Designing an antibody Fv against a DUF4158 domain

A surface that sets positive charges beside hydrophobic side chains poses a double problem. Charged groups need partners to make up for the water they lose on binding, while nonpolar groups need a close fit in shape. Our target, a DUF4158 domain-containing protein from Cyanophyceae, offers such a site. All structures and binding outcomes here are computational predictions, and none comes from an assay.

Target sequence: MVKPPQSTEELVENWTLVPQELERVLRKVGAGQIGFAILLKYFQMMARFPDSNTEIPETVIIYIASQLKSDPSLYSQYNCYCRRY

Starting Fv: VH: DVQLQESGPSLVKPSQTLSLTCSVTGDDVRYDDWSWIRKFPGNRLEYMGYVDIRGNTYYNPSLKSRISITRDTSKNQYYLDLNSVTTEDTATYYCANEDGEYWGQGTLVTVSA VL: DIVLTQSPATLSVTPGNSVSLSCRASQSVDTLLHWYQQKSHESPRLLIKAASTRLSGIPSRFSGSGSGTDFTLSINSVETEDFGMYFCQQVSSDSRTFGGGTKLEIK

Numbering runs sequentially along each chain, without an antibody scheme. Residues labelled VH or VL belong to the binder, and all others to the target.

At the start, VH Asp27, Asp32, Asp33, Glu98, Asp99 and Glu101 form salt bridges with a basic stretch comprising the target's Arg24, Arg27 and Lys28. VH Tyr31, Ile53 and Arg54 lie against a helical, hydrophobic patch around Phe36, Leu39 and Leu40, which extends to Phe49 in a loop. VL Leu32 and His34 meet Val29 in another loop. Each mutant is made from the running best and compared with it.

1. Here the binder carries VH I53Y, which is predicted to underperform the running best, the starting design, by a wide margin. VH Ile53, in CDR-H2, nestles against Phe36, Leu39 and Phe49. With tyrosine, no reliable bound arrangement emerges, so there are no new contacts to examine. A long, flat ring with a polar tip plausibly cannot fit where a compact, branched hydrocarbon does.

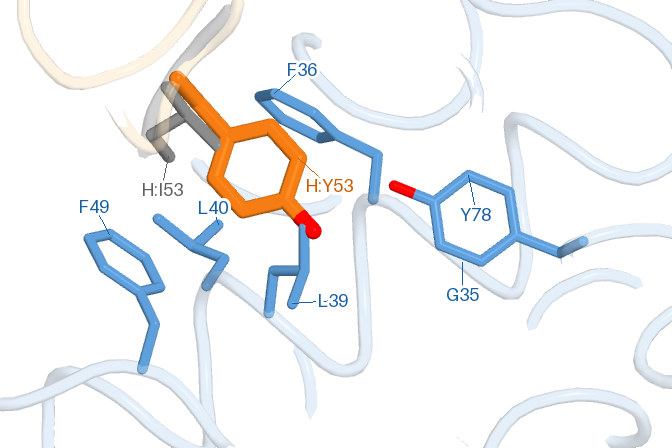
VH I53Y laid onto the earlier design's pose, with the old side chain gray, the new one orange and target residues, including Phe36, Leu39 and Phe49, blue. Only one of the repeated predictions is pictured each time, with dashes for its possible hydrogen bonds; the text follows the consensus of the predictions, so the two can differ.

2. With VH Y58N, the modelled association with the target seems to hold. The CDR-H2 tyrosine has no lasting contact, and the smaller asparagine only grazes Arg83. Little is lost or gained, and the starting design stays in place.

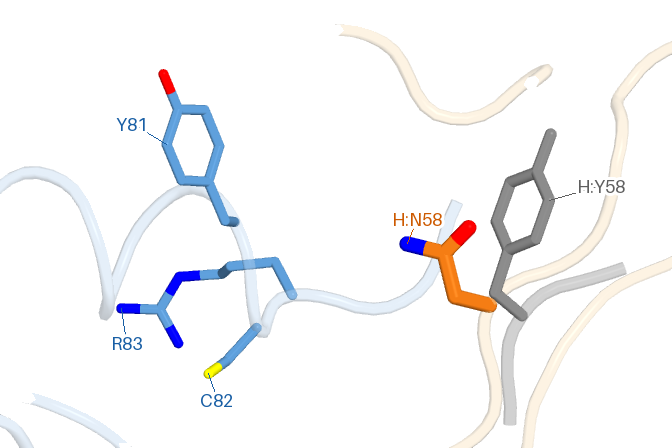
VH Y58N with the target's Tyr81, Cys82 and Arg83.

3. If VL S92Y is introduced, the predicted verdict for binding is no appreciable change. Neither serine nor tyrosine at this CDR-L3 position keeps hold of the target. An aromatic ring offers surface to bury, but here it apparently finds no partner, and we keep serine.

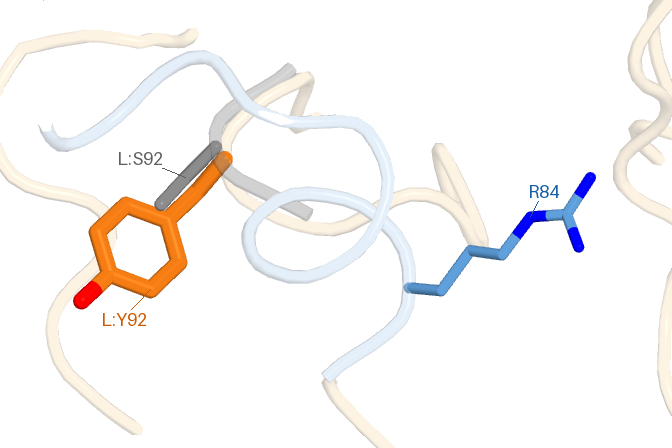
VL S92Y with the target's Arg84.

4. Predicted binding after VH I53G is sharply reduced. Glycine removes the side chain that meets Phe36, Leu39 and Phe49, and again the complex has no dependable pose. Taken with the tyrosine mutant, this suggests that the patch needs both filling and a particular shape. Glycine may also loosen the loop.

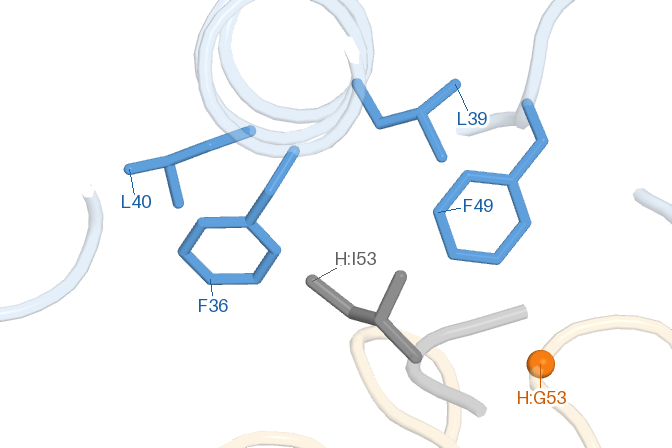
VH I53G with the target's Phe36, Leu39, Leu40 and Phe49.

5. This mutant carries VH Y31W, which is predicted to outperform the running best. VH Tyr31, in CDR-H1, makes a backbone hydrogen bond to Arg24 and rests against Arg24 and Leu40. Tryptophan preserves all of this and also reaches Phe43. The likely explanation is that the larger indole covers more of the hydrophobic patch without disturbing the backbone. The mutant becomes the running best.

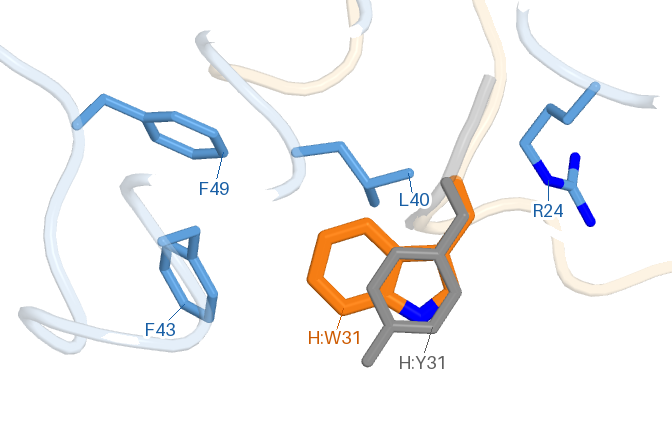
VH Y31W with the target's Arg24, Leu40, Phe43 and Phe49.

6. With VH R54K, the computed association seems to stay level. Arginine and lysine both lie against Leu39 and Phe49, presumably using the flexible hydrocarbon stems they share. Elsewhere, the salt bridge from VH Glu98 to Lys28 disappears without evident cost. The guanidinium group appears dispensable, but the swap brings no gain and arginine remains.

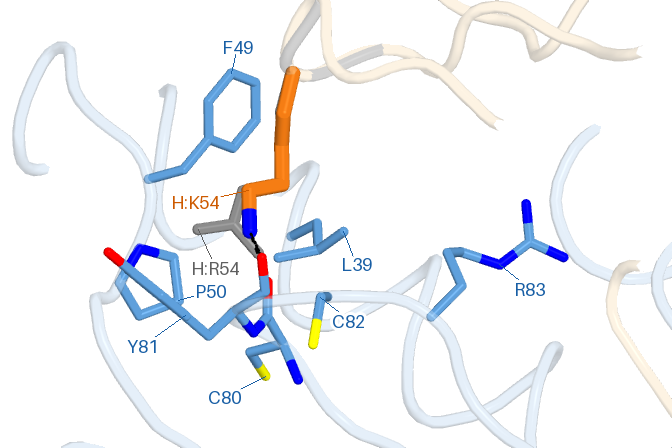
VH R54K with nearby target residues, including Leu39 and Phe49.

7. If VH E101Y is introduced, the predicted verdict is improvement. In the running best, this CDR-H3 glutamate touches Arg27 but no longer forms the salt bridge seen at the start. Tyrosine keeps the contact, and the framework residue VL Lys49 gains a hydrogen bond to the Arg27 backbone. An aromatic face suits arginine's flat, charged end, and VH Asp32 and Asp99 already supply counter-charge. Better packing, the new hydrogen bond or both may account for the gain. The running best now carries VH Y31W and E101Y.

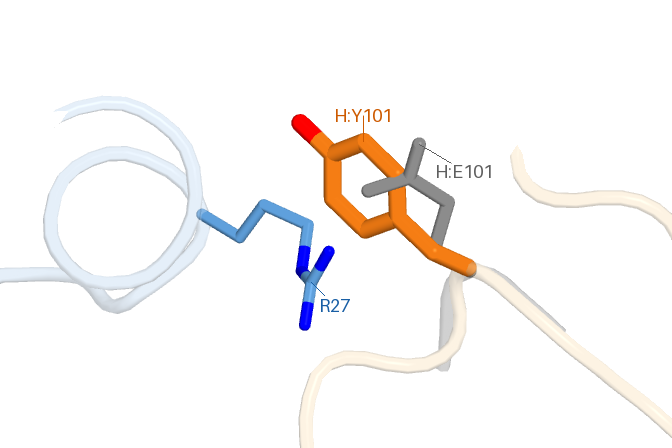
VH E101Y with the target's Arg27.

8. Predicted binding after VL D94Q is, tentatively, unchanged. The CDR-L3 aspartate only brushes Tyr81 and Arg83, and neutral glutamine makes no persistent contact. An acid near an arginine can look useful, but this loose encounter seems to contribute little. The mutation is not retained.

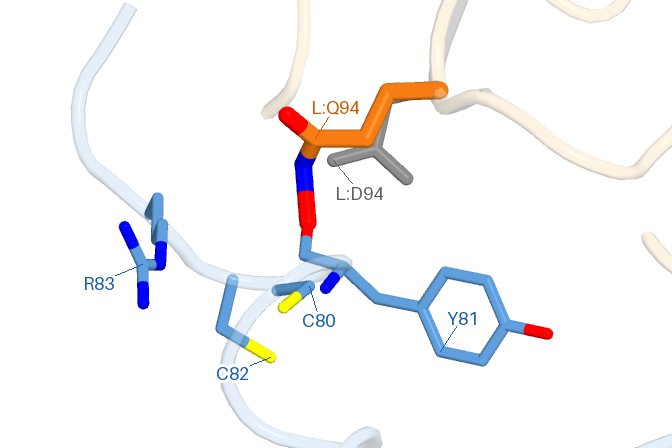
VL D94Q with the target's Cys80, Tyr81, Cys82 and Arg83.

9. Here the binder carries VL S92G, which is predicted to roughly match the running best. Serine now makes a glancing contact with Tyr81, which glycine gives up. Since both enlarging and removing this side chain make little difference, the position looks peripheral, and serine stays.

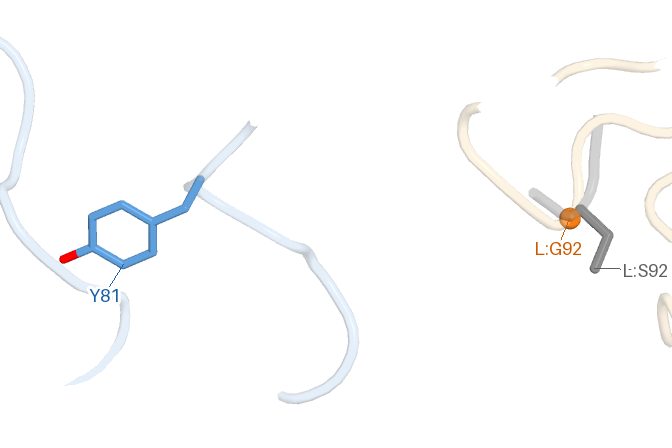
VL S92G with the target's Tyr81.

10. With VH Y102V, the modelled association seems to hold. This CDR-H3 tyrosine only skims Arg27 in the running best, and valine loses touch with the target, while VH Asp32 picks up a salt bridge to Arg24. The ring may matter little, or the new bridge may offset its loss. The running best is unchanged.

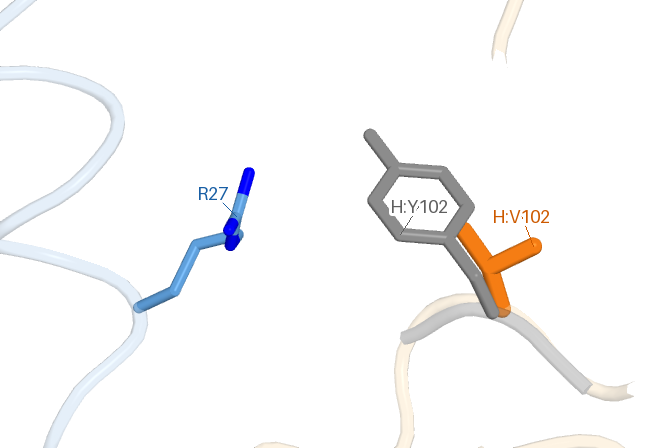
VH Y102V with the target's Arg27.

11. If VH E98S is introduced, the predicted verdict is little or no change. Serine forfeits the salt bridge from CDR-H3 to Lys28, while VH Tyr102 gains a hydrogen bond to Arg27 and VL Asp94 a salt bridge to Arg84. Lys28 still has VH Asp32, Asp33 and Asp99 as partners, so the glutamate may be redundant, although the new contacts could also compensate. We continue with glutamate.

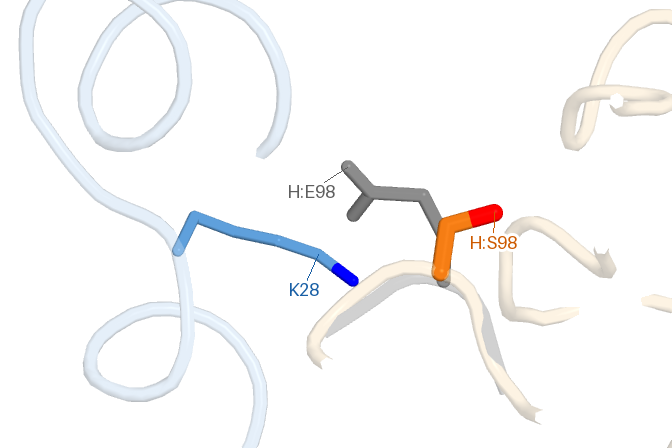
VH E98S with the target's Lys28.

12. Predicted binding after VH D27W is greatly reduced. The CDR-H1 aspartate forms a salt bridge with Arg24, whereas tryptophan merely leans on it. VH Trp31 also loses its backbone hydrogen bond to Arg24, and VH Asp32 and Asp99 lose their bridges to Arg27. A new hydrogen bond from VH Tyr102 to Arg27 does not make up the difference. Losing the charge and adding bulk probably unsettles the whole polar network, though this mutant cannot separate those effects.

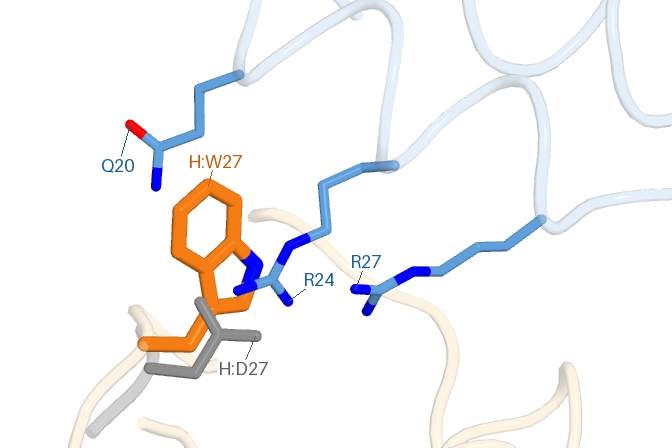
VH D27W with the target's Gln20, Arg24 and Arg27.

13. This mutant carries VH D32E, which is predicted to perform about as well as the running best. The CDR-H1 aspartate bridges to Arg27 and Lys28. Glutamate, longer by a methylene, keeps these partners and reaches Arg24 too, but VH Glu98 loses its bridge to Lys28. Charge pairing seems to be redistributed with no net benefit, so aspartate stays.

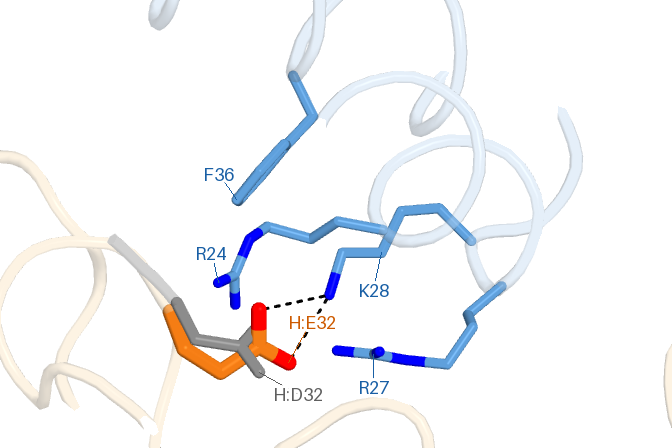
VH D32E with the target's Arg24, Arg27, Lys28 and Phe36.

14. With VH Y102S, the computed association again seems steady. As with valine, the faint contact with Arg27 vanishes and VH Asp32 gains a bridge to Arg24. Aromatic, branched and small polar side chains fare alike, which suggests that this position has little preference. Tyrosine is kept.

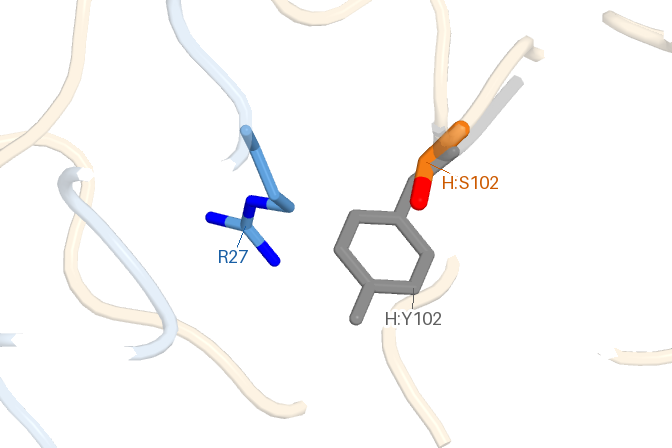
VH Y102S with the target's Arg27.

15. If VH R54Y is introduced, the predicted verdict is severe impairment. Tyrosine retains arginine's contacts with Leu39 and Phe49 and adds Cys82, while VH Trp31 gains Phe49. The bridge from VH Glu98 to Lys28 is lost, but that also happens harmlessly with lysine here, so the contacts do not explain the drop. The position may need flexibility or positive charge, which arginine and lysine share and tyrosine lacks.

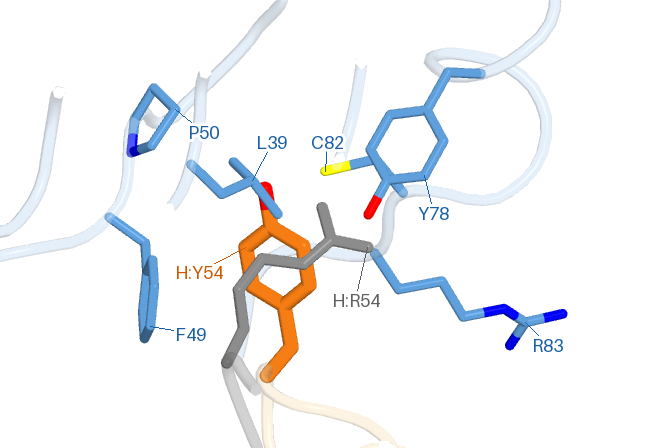
VH R54Y with nearby target residues, including Leu39, Phe49 and Cys82.

16. Predicted binding after VL H34V is reduced. The CDR-L1 histidine sits against Val29, whereas valine makes no stable contact with the target. Valine is the more hydrophobic residue, but it is probably too short to span the gap. Histidine remains.

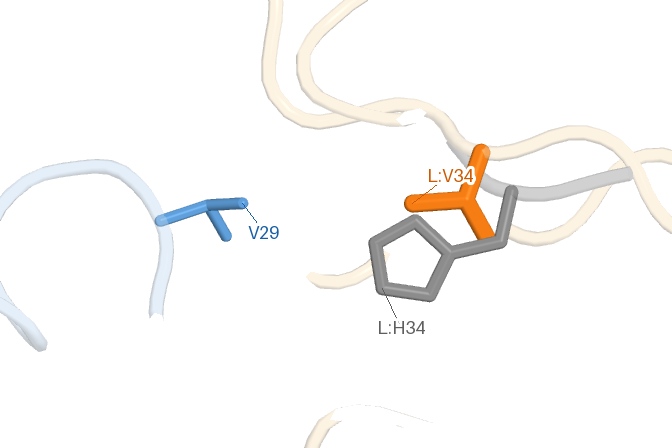
VL H34V with the target's Val29.

The best design overall carries VH Y31W and VH E101Y. It is predicted to bind better than the starting design, with moderate confidence in the modelled interface.

Final Fv: VH: DVQLQESGPSLVKPSQTLSLTCSVTGDDVRWDDWSWIRKFPGNRLEYMGYVDIRGNTYYNPSLKSRISITRDTSKNQYYLDLNSVTTEDTATYYCANEDGYYWGQGTLVTVSA VL: DIVLTQSPATLSVTPGNSVSLSCRASQSVDTLLHWYQQKSHESPRLLIKAASTRLSGIPSRFSGSGSGTDFTLSINSVETEDFGMYFCQQVSSDSRTFGGGTKLEIK

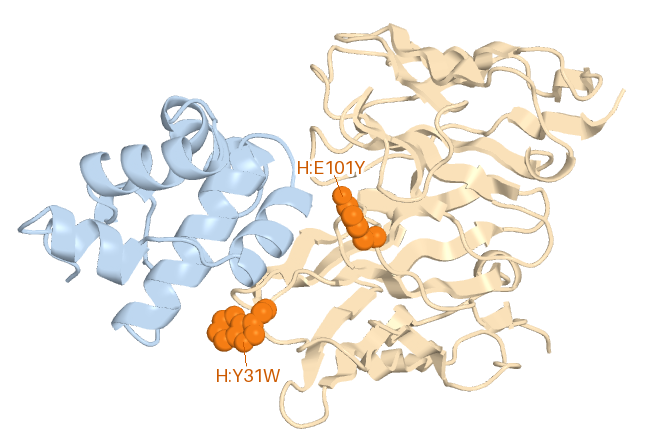
The final complex, with the target pale blue, the binder pale orange and the side chains that differ from the start as orange spheres.

What does this target want from a binder? On the hydrophobic patch, the predictions favor side chains matched in shape: tryptophan at VH 31 to cover Leu40 and Phe43, isoleucine at VH 53 against Phe36, Leu39 and Phe49, and a long, flexible arginine or lysine at VH 54.

Along the basic stretch, they favor aspartate at VH 27 for Arg24, either acid at VH 32, and tyrosine at VH 101 against Arg27. VH Asp33 and Asp99 also pair with this stretch, though neither is tested. At Val29, the predictions favor histidine over valine at VL 34, within a cradle completed by the untested VL Leu32, Lys49 and Ala50. VH 58, 98 and 102 and VL 92 and 94 tolerate the substitutions tried but gain nothing from them.

The changes that the predictions disfavor are tyrosine or glycine at VH 53, tyrosine at VH 54, tryptophan at VH 27 and shortening VL 34 to valine. Aromatic rings appear to help where they build on an existing contact and leave the neighbouring charge pairs and packing intact.